Designing a minibinder against a Nostoc calcium-binding protein

The target is a calcium-binding protein from an unclassified Nostoc, possibly a single domain of it. The site lies toward its C-terminal end and is made of strands, loops and a short helix.

Target sequence: MAFIFGGTSADNLSGTSANDTIVGWAVDGNANSTSGNDTLNGAVGNDSLAGGTLNDSLIGGDGDDTLDGGTGNDTLIGSAGIDIFKGSQGNDSINGGDGIDSADYSQLNQTITLSGVGTIQKAGGLGQDTLFKVEKIIANANVANNTIDASQSLFGWGIYHC

Starting binder, 86 residues: EKSKVYKFVDNDGNIAKIKVKVDGDDIKAKYKFKKAGDDDDEELSVDDFKKKLEKMGAKNVEVTVDKKKKEVKVKLTGNLTLIRKN

Folding the sequences together gives this model.
């Protein structure tokens, strides 16, 4: 198990074949520290990746990974395995990849709305996520009005075949 | 034929489902429940679907189906895991 730290500027960090923890901020920082636009790659293993601030790119790799983009507009790719994506502030792009993957919004104190099959609106100005190949969505149990909007406009497109 | 299935799962493994089917200008919803360990779904009315979600831990459950507005929405407060099929 490695614990890998970035710095205050953009970093390109890669894990090992073990279960690694990779964070975009410096060793004496935290998730709110200036960390730059980082690229984190867990490689093989069941990895934990946290981007920090600004717009990060996280790749879980093989194995069952946990990806937290942090604040900013992040790109999260689970790849193979059973992956968990922590919902956060910003407009994030989340691709679960192969396996049964989860987007976990239970840490937000805000209502979420699932529109169609892949758009999550987060209340409170937290932004909108786009989900691809994500099977499970977990809401905050203590927040009212979490919504599935399965209206026809969300199913788009057989319409021209009427 | 276009349809989506949304599954609500509680900690015991019980599964409530809503299947939304779009067929041209028509929109329909079906409601089902599968008790943990069972092989088969039980088909429900919308009122029984709400009651199942509440028994599974949801609160303030609202289900809206309006064919003219083409609206299908489920709102709730609760610790339910949503699973989307394909």
């Amino acid at each position: 198990m490695a614990f890998i730290f970035g710095g205050t500027s953009a970093d390109n960090l890669s894990g090992t074949s073990a279960n690694d923890t990779i964070v975009g901020w410096a060793v004496d920082g935290n998730a709110n520290s200036t960390s730059g636009n980082d690229t984190l790659n867990g490689a093989v293993g069941n990895d934990s990746l946290a981007g920090g601030t600004l717009n990060d790119s996280l790749i879980g790799g093989d194995g069952d990974d946990t990806l937290d983009g942090g604040t900013g507009n992040d790109t999260l790719i689970g790849s193979a395995g059973i992956d968990i994506f922590k919902g956060s502030q910003g407009n994030d792009s989340i691709n679960g990849g192969d396996g049964i993957d989860s987007a976990d919004y239970s840490q937000l104190n805000q209502t979420i709305t699932l529109s169609g099959v892949g758009t999550i609106q987060k209340a409170g100005g937290l932004g909108q996520d786009t989900l691809f190949k994500v099977e499970k969505i977990i809401a905050n149990a203590n927040v009212a009005n979490n919504t599935i909007d399965a209206s026809q406009s969300l199913f788009g497109w057989g319409i021209y075949h009427c | 034929e276009k349809s989506k299935v949304y599954k609500f799962v509680d900690n015991d493994g019980n599964i409530a489902k809503i299947k939304v089917k779009v067929d041209g200008d028509d929109i329909k919803a079906k409601y089902k429940f599968k008790k943990a360990g069972d092989d088969d779904d039980e088909e429900l009315s919308v009122d029984d679907f709400k009651k199942k979600l509440e028994k599974m831990g949801a609160k303030n459950v609202e289900v809206t189906v309006d064919k003219k507005k083409k609206e299908v929405k489920v709102k709730l407060t609760g610790n339910l895991t949503l699973i989307r099929k394909n």

At the start, the binder's fifth strand pairs with the target backbone from Asn145 to Ser151, and its sixth strand pairs with target Ile137. All structures and binding outcomes here are computational estimates, and none has been measured. Each mutant is made from the best design so far, called the reference, and is compared with it. Swaps are always in the binder.

1. What would you expect from Val74→Ala with Arg84→His? Val74, in the fifth strand, pairs with the backbone of target Ile148, while loop residue Arg84 hydrogen-bonds to target Val117, Val134 and Glu135. Expect weaker binding, so the reference stays. The mutant has no reliably modelled placement. Alanine may support the strand less well and histidine may lack arginine's reach, but the effects cannot be separated.

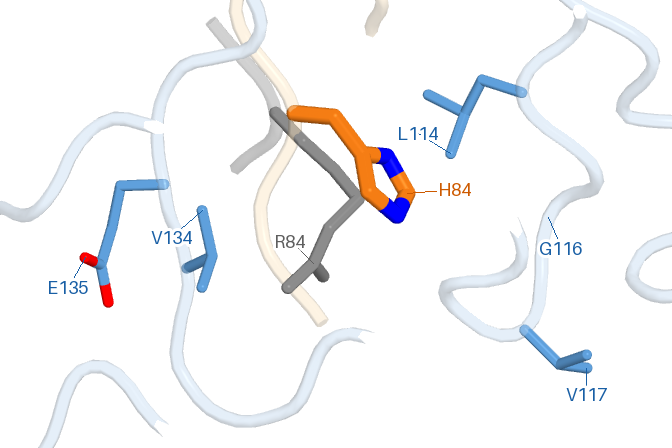
Arg84→His near target Val117, Val134 and Glu135, with the old side chain gray, the new one orange and target residues blue. Each close-up shows one of several predicted models, with close polar atoms joined by dashes; a bond that most other predictions lack is treated as absent in the text.

2. How would you describe the impact of Lys4→Arg with Leu76→Ser? Lys4, in the first strand, rests against target Val117, and Leu76, in the fifth, makes backbone hydrogen bonds with target Asn145 and Asn146. The predicted impact is strongly negative, and neither swap is kept. How this mutant sits on the target is uncertain. Arginine preserves the charge, so serine is the more drastic chemical change.

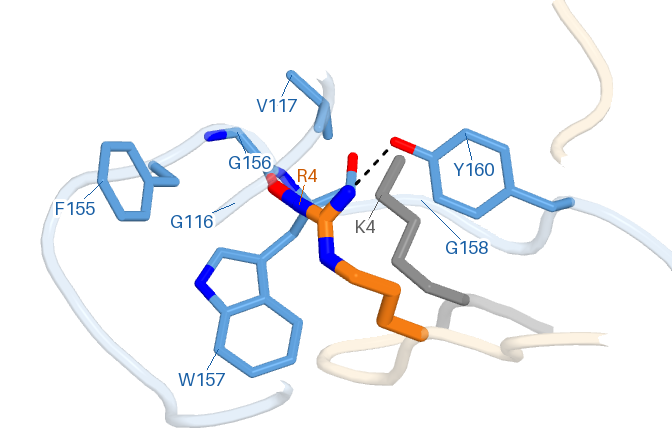
Lys4→Arg, with target Gly116, Val117, Phe155 and Trp157.

3. Should Leu76→Ser be avoided on its own, at the position that pairs with target Asn145 and Asn146? Yes, predicted binding drops sharply, and leucine stays. No dependable complex emerges, and this swap alone could account for the previous result. Serine can make the same backbone bonds, so the loss may lie in leucine's hydrophobic support of the binder's fold.

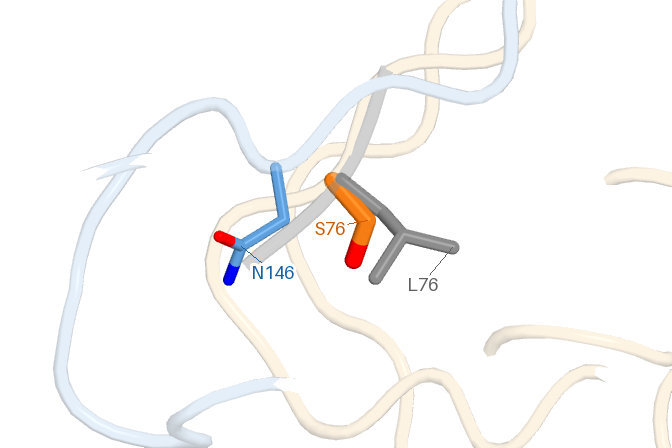
Leu76→Ser beside target Asn146.

4. Does Val74→Glu with Leu82→Arg leave the target more firmly bound? Val74 pairs with target Ile148, and Leu82, in the sixth strand, lies against target Ile137 and Ile148. No, the hold is predicted to be far less firm, and both swaps are dropped. The new contacts cannot be established, but placing charges near these nonpolar target residues is probably costly.

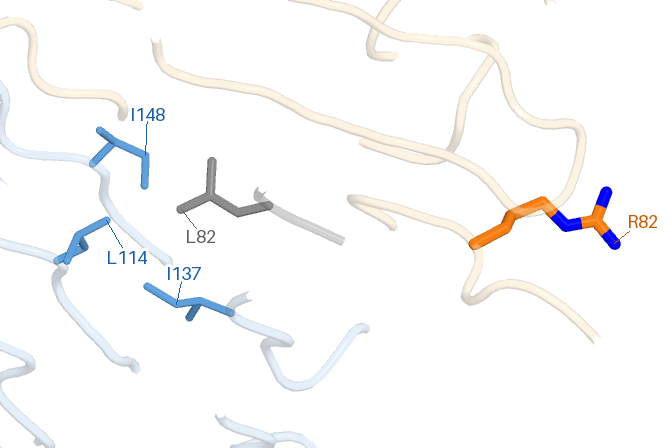
Leu82→Arg, overlaid on the reference's pose, with target Leu114, Ile137 and Ile148.

5. Would Lys2→Phe with Lys73→Asn strengthen the binder's grip? Lys2, in the first strand, has no consistent partner, while Lys73, in the fifth, lies against target Asp149. No, the computed grip is much weaker, and the reference stands. The mutant finds no clear position on the target. Losing a positive charge beside Asp149 is a plausible cause, though this pair does not isolate it.

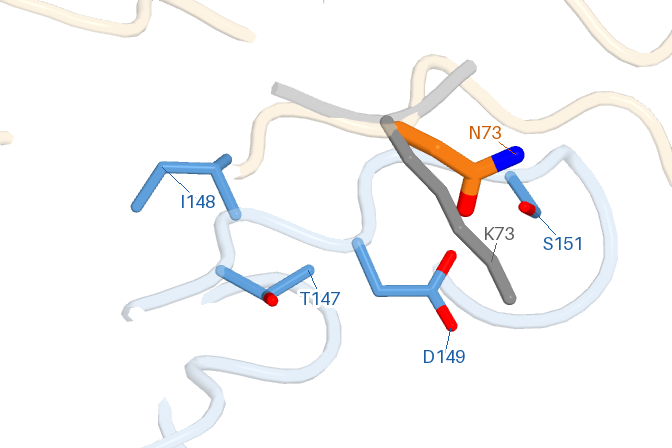
Lys73→Asn, overlaid on the reference's pose, with target Thr147, Asp149 and Ser151.

6. Does Ile27→Ala with Leu80→Phe retain, exceed or fall short of the reference's binding? Ile27, in the third strand, touches target Ser151, and loop residue Leu80 grazes target Ala139. It falls short in the prediction and is set aside. Phe80 reaches target Asn146 and Ile148, but Ala27 loses steady contact, the binder shifts, and its Arg84 lets go of target Val117. The added packing apparently fails to offset these losses.

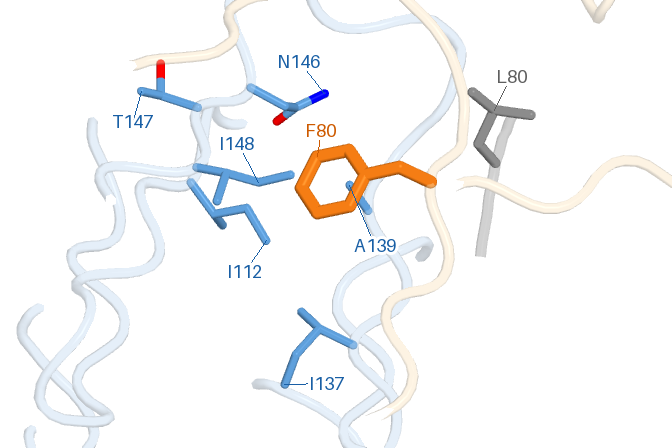
Leu80→Phe, with target Ala139, Asn146 and Ile148.

7. What would you expect if Lys73→Tyr alone replaced the lysine lying against target Asp149? Expect much weaker binding, so lysine stays. The modelled arrangement is too uncertain to read contacts from. Tyrosine generally suits strands, which suggests that the trouble is the missing charge or the added bulk.

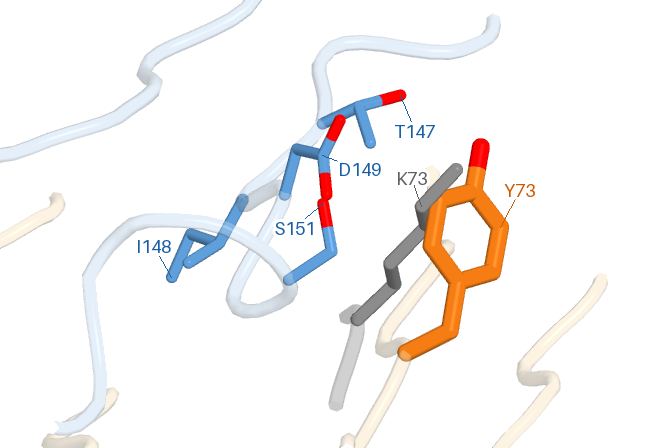
Lys73→Tyr, with target Thr147, Asp149 and Ser151.

8. How would you describe the impact of Lys70→Phe with Ile83→Arg? Lys70, in the fifth strand, brushes target Ser151 and Gln152, and Ile83, in the sixth, leans on target Lys136. The computed impact is strongly negative, and the pair is discarded. Arg83 might repel Lys136, but with two swaps and no trustworthy structure, that remains a guess.

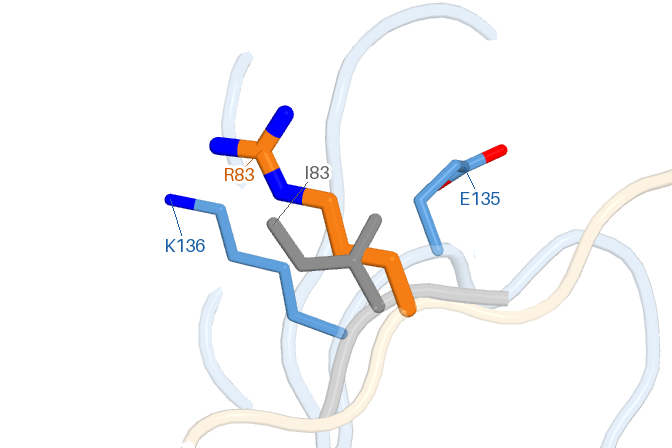
Ile83→Arg, with target Glu135 and Lys136.

9. Should Leu82→Phe be avoided, given that the leucine nestles against target Ile137 and Ile148? Not necessarily: predicted binding is about the same, although the reference keeps leucine. Phe82 preserves those contacts and adds target Asn146, while binder Val72 loses its backbone pairing with target Ser151. There seems to be room for a ring, with gains and losses roughly cancelling.

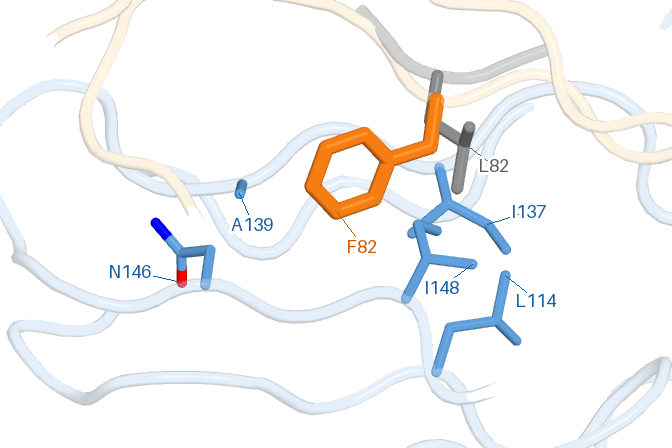
Leu82→Phe, with target Ile137, Asn146 and Ile148.

10. Is the target held more firmly after Lys4→Glu with Leu82→Trp? Lys4 touches target Val117, and Leu82 touches target Ile137 and Ile148. Yes, far more firmly in the prediction, and this mutant becomes the reference. Trp82 keeps leucine's contacts and extends to target Ile112, Leu114, Ala139, Asn146 and Thr147. Glu4 hydrogen-bonds to target Ser153 and meets Leu154 in the same helix. The large ring probably fills a mostly hydrophobic patch, though either swap may contribute to the gain.

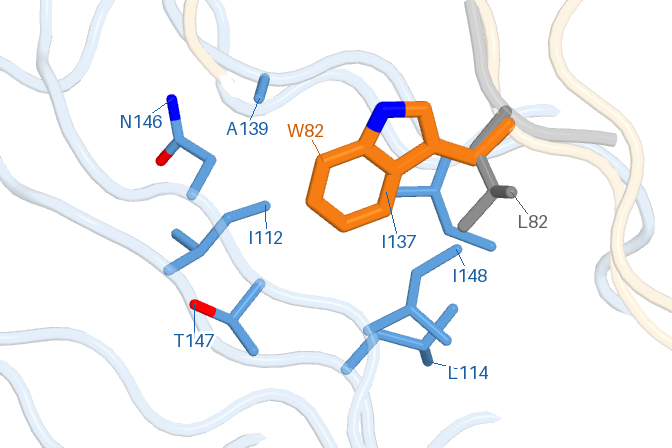
Leu82→Trp among target Ile112, Leu114, Ile137, Asn146 and Ile148.

11. Would Arg84→Ile strengthen the grip? In the new reference, Arg84 lies against target Leu114 and Ile137 and pairs with the backbone of Glu135. Yes, modelled binding strengthens, and the swap is carried forward. Ile84 keeps the backbone bond and fits against target Val117, Glu135 and Ile137, while binder Tyr6 regains a hydrogen bond to target Gly116. A branched nonpolar side chain likely suits these largely hydrophobic surroundings better than a charged one.

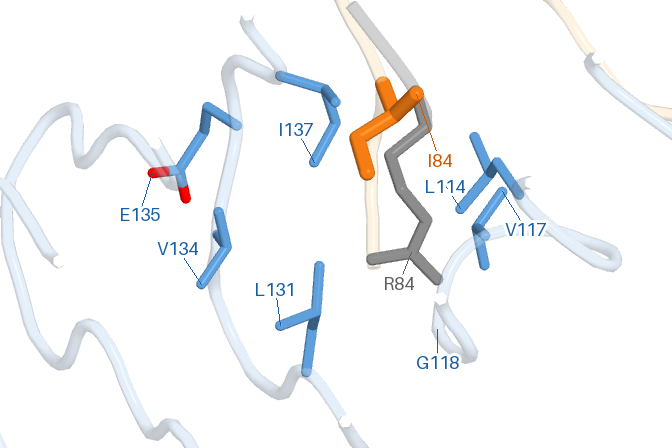
Arg84→Ile, with target Leu114, Val117, Glu135 and Ile137.

12. Does Leu76→Ser with Asn86→Ile match, exceed or fall short of the reference? Leu76 pairs with target Asn146, and the binder's terminal Asn86 hydrogen-bonds to the backbone of target Val117, Leu131, Lys133 and Val134. It is predicted to fall far short and is not kept. Ser76 retains its backbone bond, but Ile86 trades asparagine's hydrogen bonds for contact with target Gly118 and Leu131. That trade may hurt, although Leu76→Ser was already damaging alone.

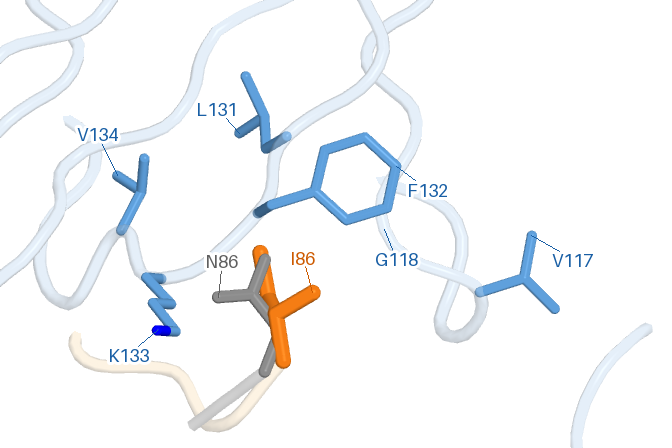
Asn86→Ile, with target Val117, Gly118, Leu131, Lys133 and Val134.

13. What would you expect from Glu71→Asp with Ile83→Phe? Glu71, in the fifth strand, only skims target Ser151 and Phe155, and Ile83 rests on target Lys136. Expect weaker binding, which leaves the reference unchanged. Asp71 hydrogen-bonds to Ser151 but sits near target Asp149, where like charges may repel. Phe83 still meets Lys136, while binder Tyr6 and Ile84 lose touch with target Gly116 and Val117, respectively. Either swap could be responsible.

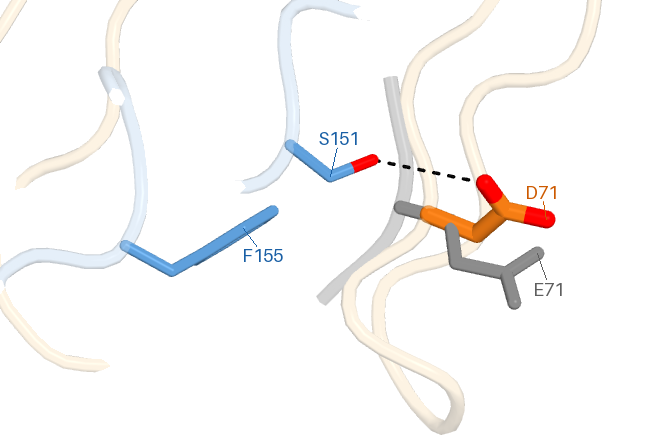
Glu71→Asp, with target Ser151 and Phe155.

14. How would you describe the impact of Lys73→Asn by itself, at the position facing target Asp149? It is strongly negative in the prediction, so lysine is retained. No convincing bound arrangement appears. Both a small and a large neutral replacement have now fared badly, which points to attraction between the lysine and Asp149 as the likely missing ingredient.

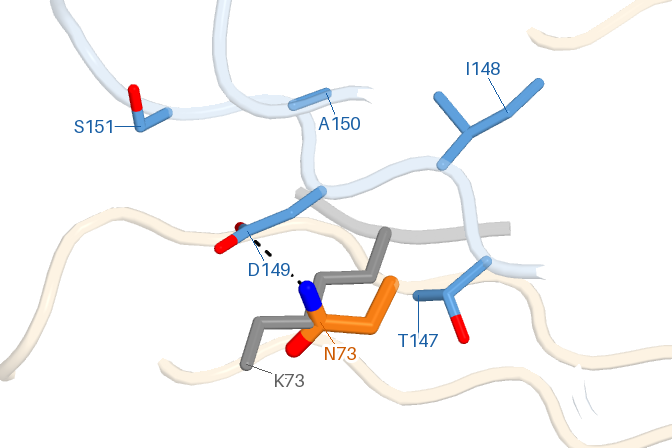
Lys73→Asn, with target Thr147 through Ser151.

15. Should Val22→Leu with Val72→Met be avoided? Both valines, in the second and fifth strands, touch target Leu154 and Phe155, and Val72 also bonds through its backbone to target Ala150 and Ser151. No, the pair boosts predicted binding and joins the reference. Leu22 keeps the same partners. Met72 lies against Ala150 and Leu154, gives up Phe155 and adds backbone pairing with Ser151. Longer nonpolar side chains may fit the helix more snugly, though neither swap can be credited alone.

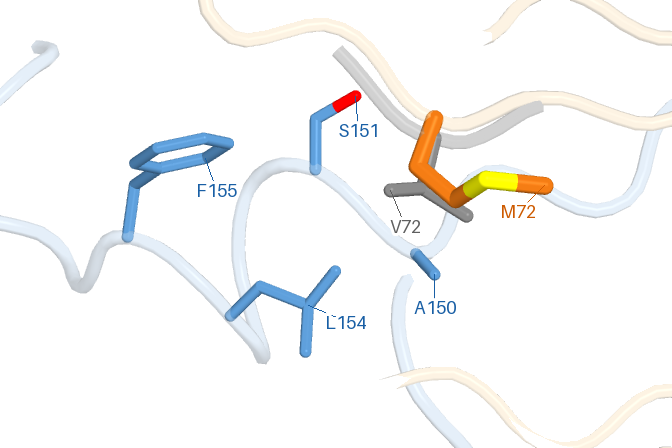
Val72→Met, with target Ala150, Ser151, Leu154 and Phe155.

16. Does Lys70→Asp with Asn86→Leu leave the target more firmly bound? Lys70 now rests on target Phe155, and Asn86 hydrogen-bonds to the backbone of target Val117, Leu131, Lys133 and Val134. No, the computed hold is much looser, and both swaps are dropped. Asp70 still touches Phe155 and adds a backbone hydrogen bond to target Ser151, while Leu86 moves to target Ile100 and Glu135. Losing asparagine's bonds is a likely cause, but the charge reversal may also matter.

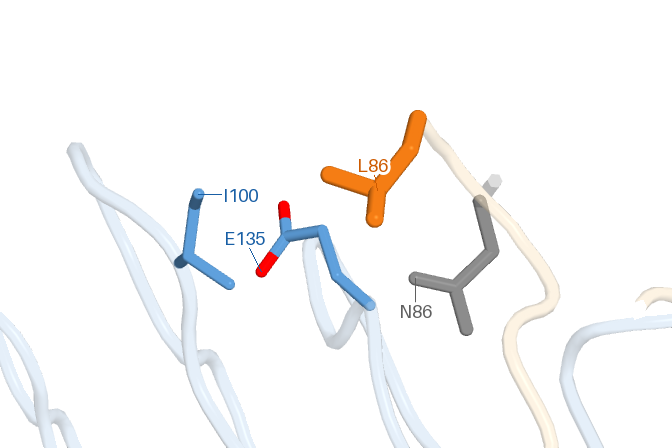
Asn86→Leu, with the earlier binder overlaid on the new pose, near target Ile100 and Glu135.

17. Would Trp82→Glu strengthen the grip? The tryptophan touches target Ile112, Leu114, Ile137, Asn146, Thr147 and Ile148. No, the predicted grip weakens greatly, and tryptophan stays. The binder shifts, and Glu82 makes only glancing contact with target Glu135, Lys136 and Ile137. A smaller, charged side chain presumably cannot cover this hydrophobic patch.

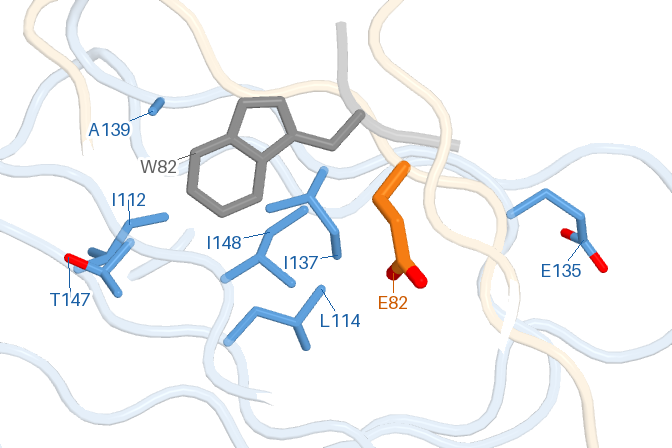
Trp82→Glu, with target Ile112, Leu114, Glu135, Ile137 and Ile148.

The best design overall is mutant 15, which carries Lys4→Glu, Val22→Leu, Val72→Met, Leu82→Trp and Arg84→Ile. It is predicted to bind far better than the starting binder, and its interface is modelled with confidence.

Final sequence: EKSEVYKFVDNDGNIAKIKVKLDGDDIKAKYKFKKAGDDDDEELSVDDFKKKLEKMGAKNVEVTVDKKKKEMKVKLTGNLTWIIKN

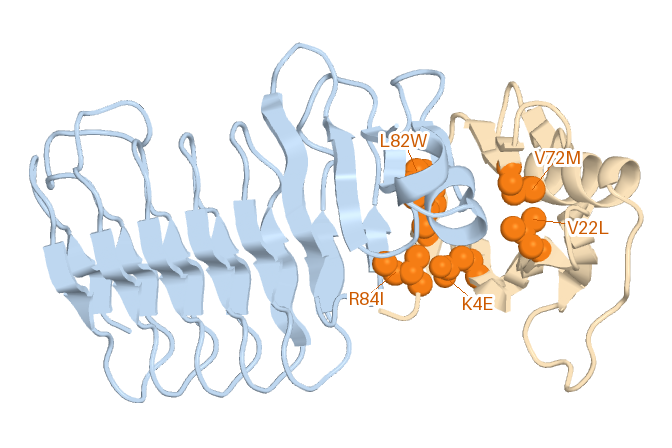
The whole final complex, with the target pale blue, the binder pale orange and side chains that differ from the start as orange spheres.

Against this target, the predictions favor a binder that pairs its backbone with the target's through positions 72, 74, 76, 82 and 84 and covers the nonpolar surface alongside. Binder position 82 suits a large hydrophobic side chain, with tryptophan faring best in the company of Glu4, and position 84 suits isoleucine. Leu22 and Met72 together suit the target helix around Leu154.

The predictions also favor keeping the binder's positive Lys73 opposite target Asp149, and its hydrophobic Leu76. Evidence from paired swaps supports, less firmly, keeping binder Val74, Ile83 and the hydrogen-bonding Asn86. They argue against a charge at binder position 82, a neutral residue at 73, serine at 76 and, more tentatively, a nonpolar side chain at 86.